# A nanobody against a DUF4440 protein, substitution by substitution

The surface this nanobody covers is a patchwork of helix, strand and loop, with hydrophobic side chains, glycines and acidic residues side by side. It belongs to a DUF4440 domain-containing protein from Geodermatophilaceae.

Target sequence: MARSDIDALNQTFEQGLEKGDADMVASVYAPDARLFPPGSDVVEGSAIRDFWQGAIDSGMGGGLETESLEEHGDIAVEQGRYVLRAAGDVVERGKYVVVHRQQPDGTWRFGLDIWNSSDPSASPA

Starting nanobody: QLQLVESGGGLVQAGGSMRLSCAASRNTIKYVVGWHRQAPGKQRELVAKIVREVIEYADSVKGRFTISRDNTKNTVYLQMNSLKVEDTAVYYCAAVNIRTWIEYWGQGTQVTVSS

A model of the two together, with the target as the first chain:
């Protein structure tokens, strides 16, 4: 069952942010993974580590909560919600979809990672 | 493209007060906005930062400096009280987008504290 492996990946991601360890965060991604962040073009390769280093440099942590997981052979589609934290306080909430890919060695990694904020974008008049 | 313009720097006596302003070209609620400073021969260091309602200060300024945000004016302030000669530096405003981590920097304003 992929669920326990995916739960462990999500914990590694969270711990990497908490510890300020961009290599740990990047380790959950497959070598050919792609990020689809809001407001930027696709992020891939070594830029994935640099992307999350930016969050760490800004003092951000985060939390992930899986809402559903659908396994189809060597891929699994996870839908979840996230929070972004500064100094332990939530500063943004959002939702994500991650397509996980099973690697040749049987381990699971993030393959496609898309997310966006659930917070209102409008400014007061 | 976010633009940042610092103002309010100058010469002040030790023990005095000064307020810096960072005017942004748009609302910064979705940014980490911080004041950084660089003294001659030193590396640039974070002084204070604000994201939403969360504020952090460097230990060297805690209790003397206050960061605040006025969203109606797209401006972030640094109130500096009980100034010391060691506070002499160029002060930079920086903003980091919390979704892309793209950094934007002002050109800096000189603060000189004389004994």
């Amino acid at each position: 069952m992929a669920r326990s492996d995916i739960d462990a990946l999500n914990q590694t991601f969270e711990q990497g942010l908490e510890k300020g360890d961009a290599d740990m965060v990047a380790s959950v991604y497959a070598p050919d993974a792609r990020l689809f962040p809001p407001g930027s073009d696709v992020v891939e390769g070594s830029a994935i580590r640099d992307f999350w280093q930016g969050a760490i440099d800004s003092g951000m942590g985060g939390g992930l909560e899986t809402e559903s997981l659908e396994e189809h052979g060597d891929i699994a589609v996870e839908q979840g919600r996230y929070v972004l934290r500064a100094a332990g306080d939530v500063v943004e909430r959002g939702k994500y979809v991650v397509v996980h890919r099973q690697q040749p060695d049987g381990t699971w990694r993030f393959g496609l990672d898309i997310w966006n904020s659930s917070d209102p974008s409008a400014s007061p008049a | 493209q976010l633009q940042l313009v610092e103002s309010g720097g100058g010469l002040v006596q030790a023990g005095g007060s000064m307020r810096l302003s960072c005017a942004a070209s748009r609302n910064t609620i979705k940014y980490v906005v911080g004041w950084h400073r660089q003294a001659p021969g030193k590396q640039r260091e974070l002084v204070a930062k604000i994201v939403r309602e969360v504020i952090e200060y460097a230990d060297s300024v805690k209790g003397r400096f206050t960061i605040s945000r006025d969203n109606t004016k797209n401006t972030v302030y640094l109130q500096m009280n009980s100034l010391k000669v060691e506070d002499t530096a160029v002060y930079y405003c920086a903003a980091v987008n919390i979704r892309t981590w793209i950094e934007y920097w002002g050109q800096g304003t000189q603060v000189t504290v004389s004994s």

Every structure and every effect on binding described here is computed rather than measured. Numbering runs sequentially along each chain, not by an antibody scheme, and residues belong to the nanobody unless marked as the target's. Each mutant is made from, and compared with, the incumbent: the best design so far.

## CDR2 and the tip of CDR3

What do Arg52Lys and Thr100Asn do together?

Prediction: The modelled interface deteriorates sharply. In CDR2, Arg52 lies against target Val91, hydrogen-bonds to its backbone and forms a salt bridge with target Asp119. In CDR3, Thr100 rests on target Gly39. The mutant cannot be placed reliably, and neither substitution can be blamed alone. The starting design remains the incumbent.

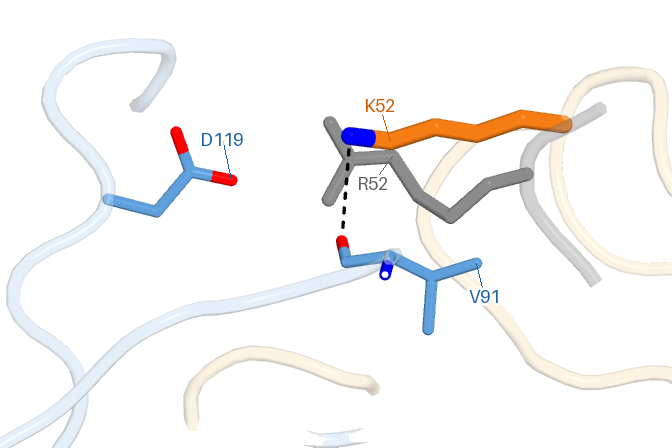
Arg52Lys, with the old side chain in gray, the new one in orange, and target Val91 and Asp119 in blue. Here and below, any dashes link polar atoms that lie close in one sampled model; a bond that most other predictions lack is treated as absent in the text.

How does Trp101Tyr fare?

Prediction: This mutant is expected to be a much weaker binder and is dropped. Trp101 covers target Phe51, Gly54, Ala55 and Ser58 on the helix, along with target Met60 and Leu84. The smaller tyrosine ring may cover too little in this setting, though its position is uncertain.

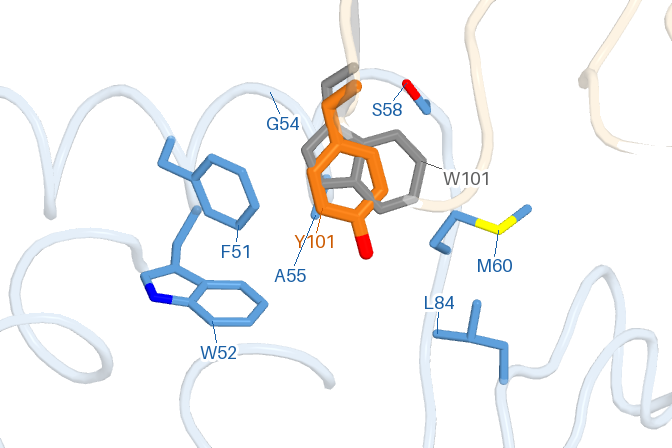
Trp101Tyr among target residues including Phe51, Ala55, Met60 and Leu84.

What about Arg52Ile with Glu56Arg?

Prediction: The pair is computed to be highly unfavorable, so the incumbent stays. Isoleucine cannot reproduce arginine's salt bridge or side-chain hydrogen bonding, while the second substitution reverses a charge that only grazes target Ala87. With no dependable model of the complex, their effects cannot be separated.

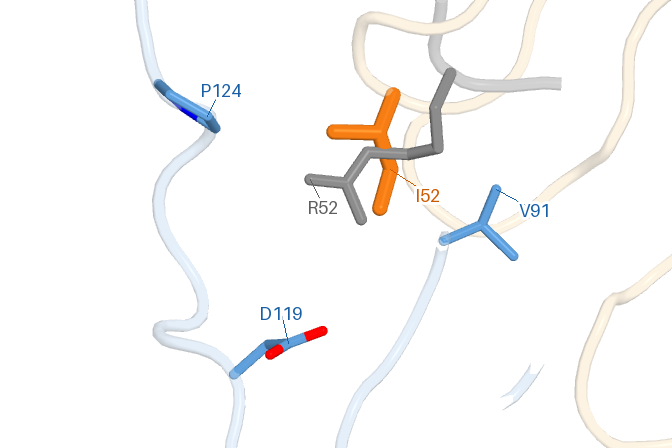
Arg52Ile with target Val91, Asp119 and Pro124.

What follows from Thr100Arg?

Prediction: Predicted affinity decreases steeply, and the substitution is discarded. Compact Thr100 sits against target Gly39. A long, charged arginine may fit poorly so near the loop's backbone, but no clear binding arrangement emerges to confirm this.

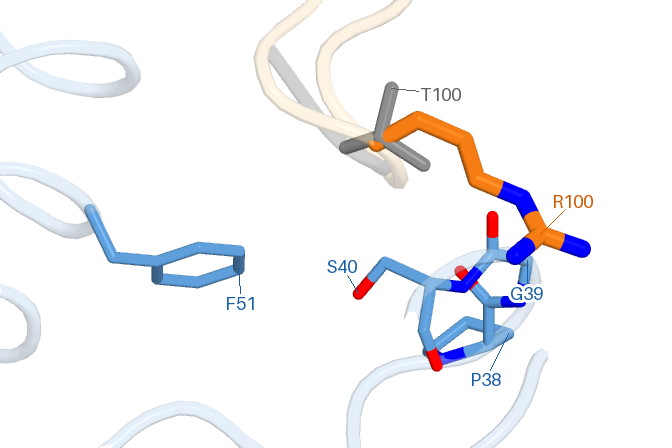
Thr100Arg laid onto the earlier design's pose, with target Pro38, Gly39, Ser40 and Phe51.

How do Val51Ile and Val96Arg affect the complex?

Prediction: They are predicted to destabilize it severely and are not kept. Val51 contacts target Met60 and Val91, and Val96 brushes target Ser58. A bulky charge at position 96 is the more drastic change, but the mutant's uncertain placement leaves the cause open.

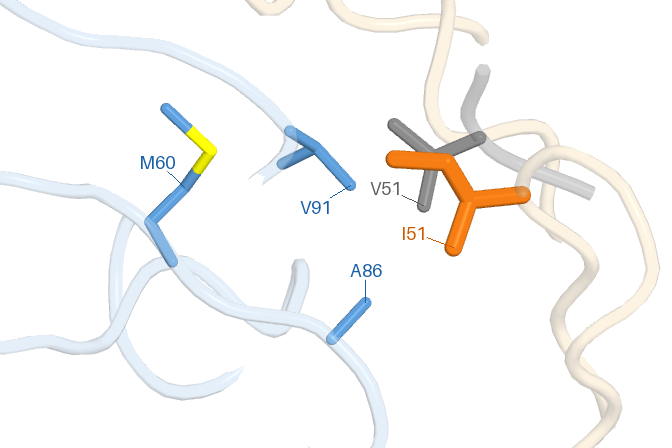
Val51Ile with target Met60, Ala86 and Val91.

What happens when Thr100Asn accompanies Trp101Tyr?

Prediction: The modelled interface improves, and this mutant becomes the incumbent. Where threonine simply rested on the loop, Asn100 hydrogen-bonds to the backbone of target Pro38 and Gly39 and contacts target Ser40. Tyr101 retains target Phe51, Gly54, Ala55 and Met60. Elsewhere, Val51 loosens from target Met60, and Arg52 loses its salt bridge.

Since Trp101Tyr alone fares badly, Asn100 makes the difference alongside tyrosine, probably because its short amide suits the exposed loop backbone.

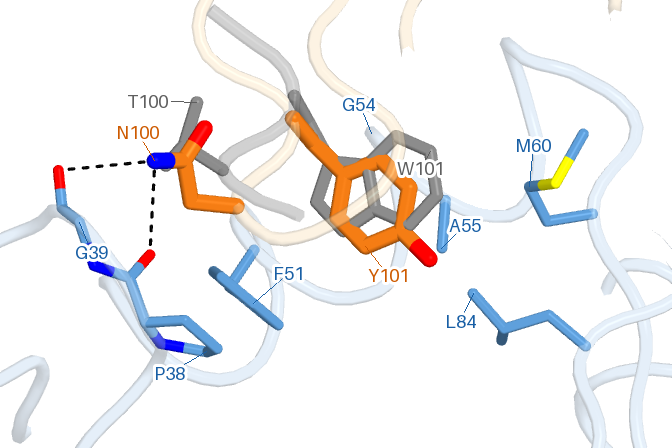
Thr100Asn and Trp101Tyr with target residues including Pro38, Gly39, Phe51 and Met60.

## The target's proline-glycine loop

What does Asn100Met do?

Prediction: It is computed to be strongly unfavorable, so asparagine stays. Methionine has no amide to offer the backbone of target Pro38 and Gly39. Lost hydrogen bonds are a plausible cause, although the mutant's own contacts cannot be trusted.

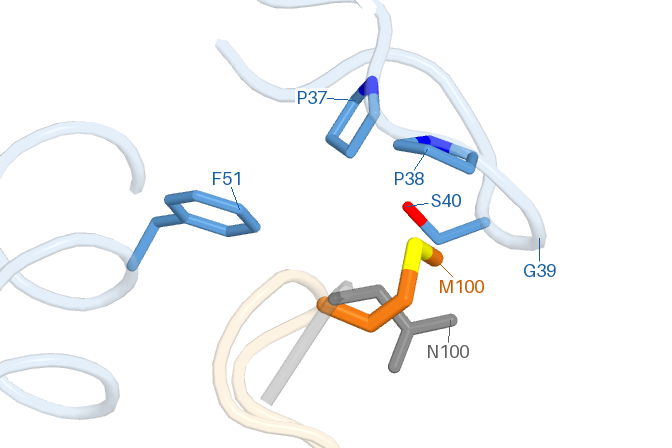
Asn100Met laid onto the earlier design's pose, with target Pro37 through Ser40 and Phe51.

And Asn100Arg combined with Ile102Leu?

Prediction: A far weaker binder is expected, and neither substitution is kept. Ile102 only skims target Gly39 and Ser40, whereas Asn100 hydrogen-bonds to that loop. The mutant has no reliable placement, but the earlier Thr100Arg result casts suspicion on the arginine.

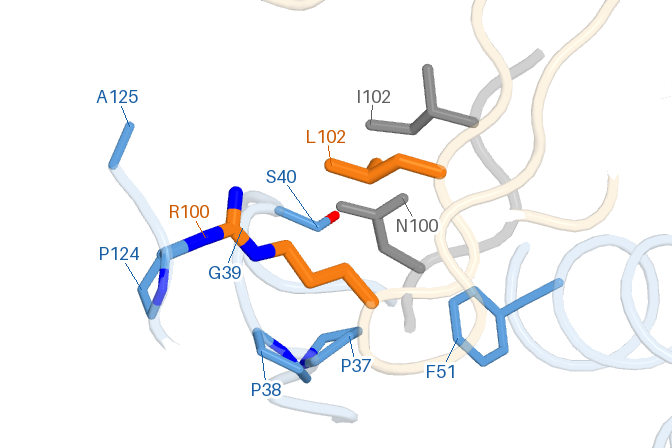
Asn100Arg and Ile102Leu with target Pro37 through Ser40, Phe51, Pro124 and Ala125.

## CDR2 along the target's strands

What comes of Val51Lys plus Arg52Thr?

Prediction: Predicted affinity decreases greatly, leaving the incumbent in place. Lysine brings a charge near hydrophobic target Met60, Ala86 and Val91, while threonine lacks the reach of Arg52 toward target Val91. Either could matter, and the model is too uncertain to choose.

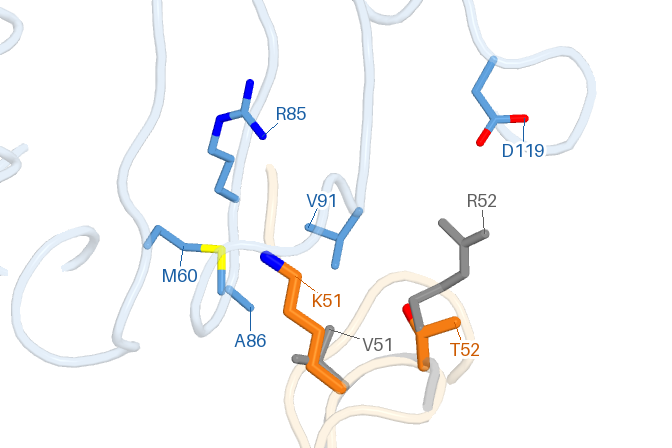
Val51Lys and Arg52Thr laid onto the earlier design's pose, with target residues including Met60, Ala86, Val91 and Asp119.

How does Arg52Lys fare with Val96Ala?

Prediction: The pair is predicted to destabilize the complex greatly and is set aside. Yet Lys52 keeps both the packing and the backbone hydrogen bond at target Val91, and Ala96, like valine, grazes target Ser58. Asn100 loses its contact with target Ser40, but the contacts hardly explain so large a drop.

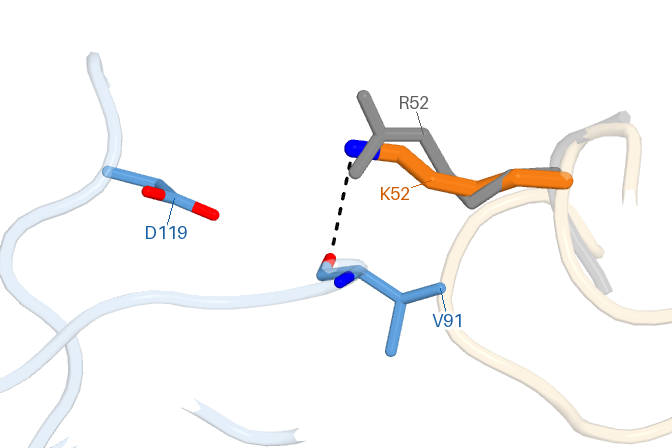
Arg52Lys with target Val91 and Asp119.

What is the effect of Glu56Gln?

Prediction: Predicted affinity is essentially unchanged, and the incumbent stands. Both side chains make only glancing contact with target Ala87, so this charge seems to matter little. Arg52 regains its salt bridge with target Asp119, without evident benefit.

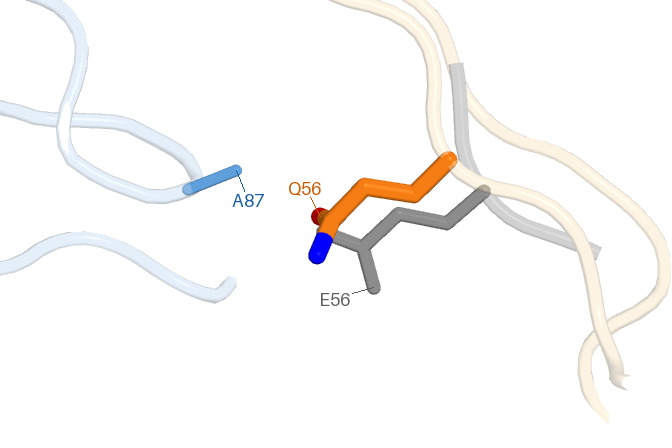
Glu56Gln beside target Ala87.

What if Val51Ile joins Glu56Gln?

Prediction: The combination is computed to be favorable, and both substitutions enter the incumbent. Ile51 settles against target Val91, which valine was scarcely reaching, while Gln56 makes no lasting contact. Lys49 gains a hydrogen bond to the backbone of target Asp57, Ile98 meets target Met60, and Tyr101 meets target Ser58, though Asn100 leaves target Ser40.

Glu56Gln alone is neutral, which points to isoleucine, whose extra carbon may fill a hydrophobic gap. That also makes Val96Arg the likelier culprit in the earlier pairing with Val51Ile.

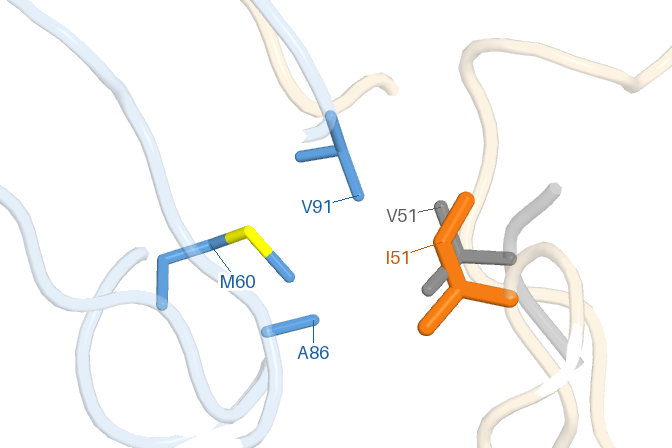
Val51Ile with target Met60, Ala86 and Val91.

## The target's helix

What do Ile29Ala and Tyr101Phe change?

Prediction: The modelled interface is about as good as before, and the incumbent is retained. Position 29 in CDR1 has no consistent target contact in either form. Phe101 still covers target Phe51, Gly54, Ala55 and Met60, although its contact with target Ser58 and the bond from Lys49 to target Asp57 disappear. The tyrosine hydroxyl appears dispensable.

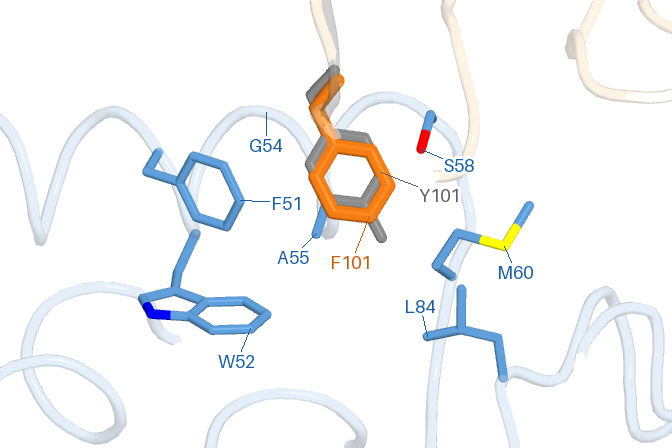
Tyr101Phe among target residues including Phe51, Gly54, Ala55, Ser58 and Met60.

How about Val32Leu with Tyr101Asn?

Prediction: This mutant is expected to be a much weaker binder and goes no further. Val32 lightly touches target Ser58 and Met60, while Tyr101 lays a ring across the helix. Small, polar asparagine probably cannot replace that surface, but leucine may contribute too, and the bound arrangement is unresolved.

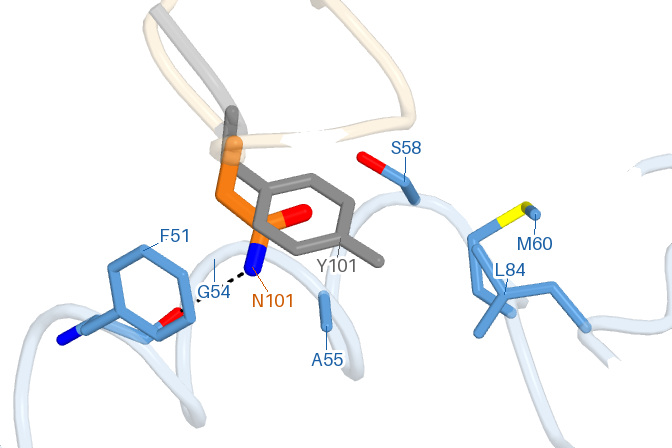
Tyr101Asn with target Phe51, Gly54, Ala55, Ser58, Met60 and Leu84.

## Around target Glu92

What does the charge reversal Arg99Glu do?

Prediction: It is predicted to stabilize the complex and is carried forward. Arg99 forms a salt bridge with target Glu92 and a hydrogen bond with target Ser117. Glu99 gives up both, resting on target Pro38 with its negative charge close to that of target Glu92.

The neighbors may explain why this is tolerated. Lys30 now lies against target Glu92 and hydrogen-bonds to target Ser117, and Arg52 gains a salt bridge with target Glu92. Removing Arg99 seems to let other cations serve this site. The exchange costs three further contacts: Lys30 with target Asp119, Lys49 with target Asp57, and Tyr101 with target Ser58.

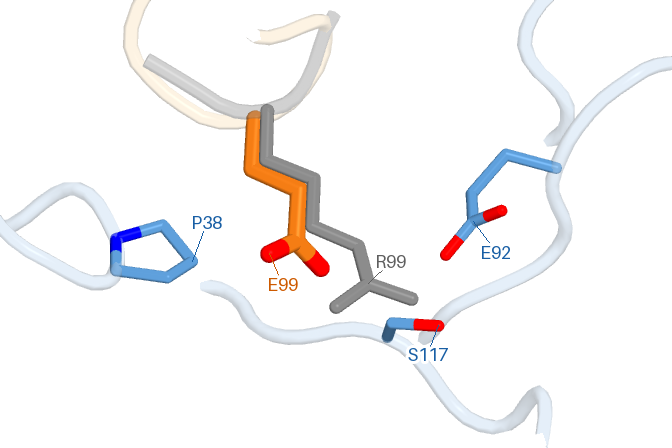
Arg99Glu with target Pro38, Glu92 and Ser117.

What results from Asn27Tyr and Ile98His?

Prediction: The modelled interface deteriorates severely, so both are dropped. Tyr27 extends a faint touch on target Ser123 into packing along target Ala122 through Pro124. His98 keeps target Leu84 and hydrogen-bonds to target Glu92, but loses isoleucine's contact with target Met60. Lys30 loses its hold on target Glu92 and Ser117, while Arg52 regains target Asp119 and Tyr101 regains target Ser58. A polar ring may disturb both the hydrophobic patch and Lys30, though neither substitution is tested alone.

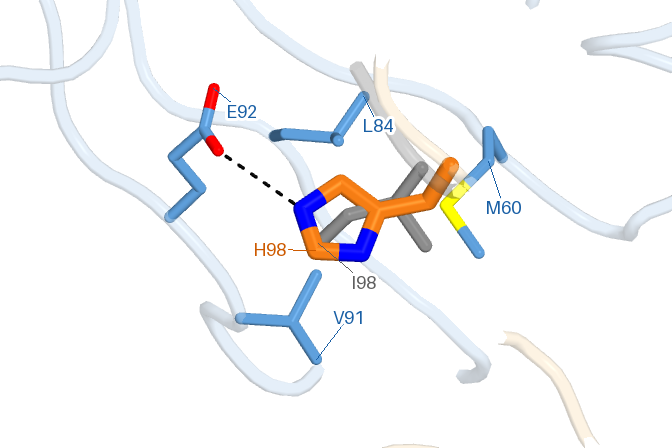
Ile98His with target Met60, Leu84, Val91 and Glu92.

How do Val54Ile and Glu99Leu fare?

Prediction: Predicted affinity decreases, and the incumbent holds. Ile54 contacts target Ala86 and Asp89 just as valine does. Leu99 removes the like-charge pairing and lies against target Pro38, Glu92 and Ser117, while Tyr101 recovers target Ser58. These seemingly helpful contacts do not account for the decline.

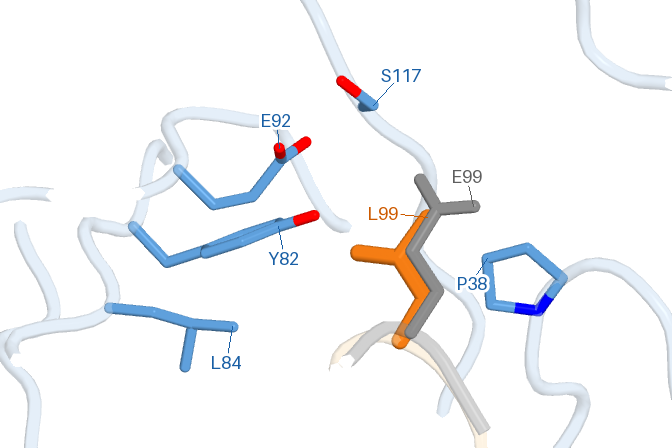
Glu99Leu with target Pro38, Tyr82, Leu84, Glu92 and Ser117.

## The whole interface

The best design carries Val51Ile, Glu56Gln, Arg99Glu, Thr100Asn and Trp101Tyr. Its interface is modelled with confidence, and it is expected to be a much stronger binder than the starting nanobody.

Best design: QLQLVESGGGLVQAGGSMRLSCAASRNTIKYVVGWHRQAPGKQRELVAKIIREVIQYADSVKGRFTISRDNTKNTVYLQMNSLKVEDTAVYYCAAVNIENYIEYWGQGTQVTVSS

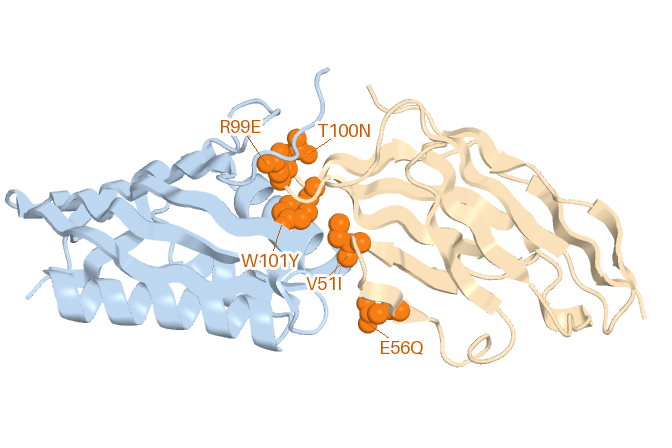
The final complex, with the target in pale blue, the nanobody in pale orange, and side chains that differ from the start as orange spheres.

In CDR3, the predictions favor asparagine at position 100, bonded to the backbone of target Pro38 and Gly39, together with tyrosine or phenylalanine at 101 against the helix. They also favor branched hydrophobic side chains: Ile51 on target Val91, Ile98 on target Met60 and Leu84, and Val54 by target Ala86. Around target Glu92, the preferred arrangement draws positive charge from Lys30 and Arg52, with glutamate rather than arginine at 99. Position 56 accepts either glutamate or glutamine.

The predictions argue against long side chains at 100, and against Tyr101 while position 100 is still threonine. They also disfavor replacing Arg52 or Val96, a charge at 51, histidine at 98 and a small polar residue at 101, although these warnings all rest on paired substitutions.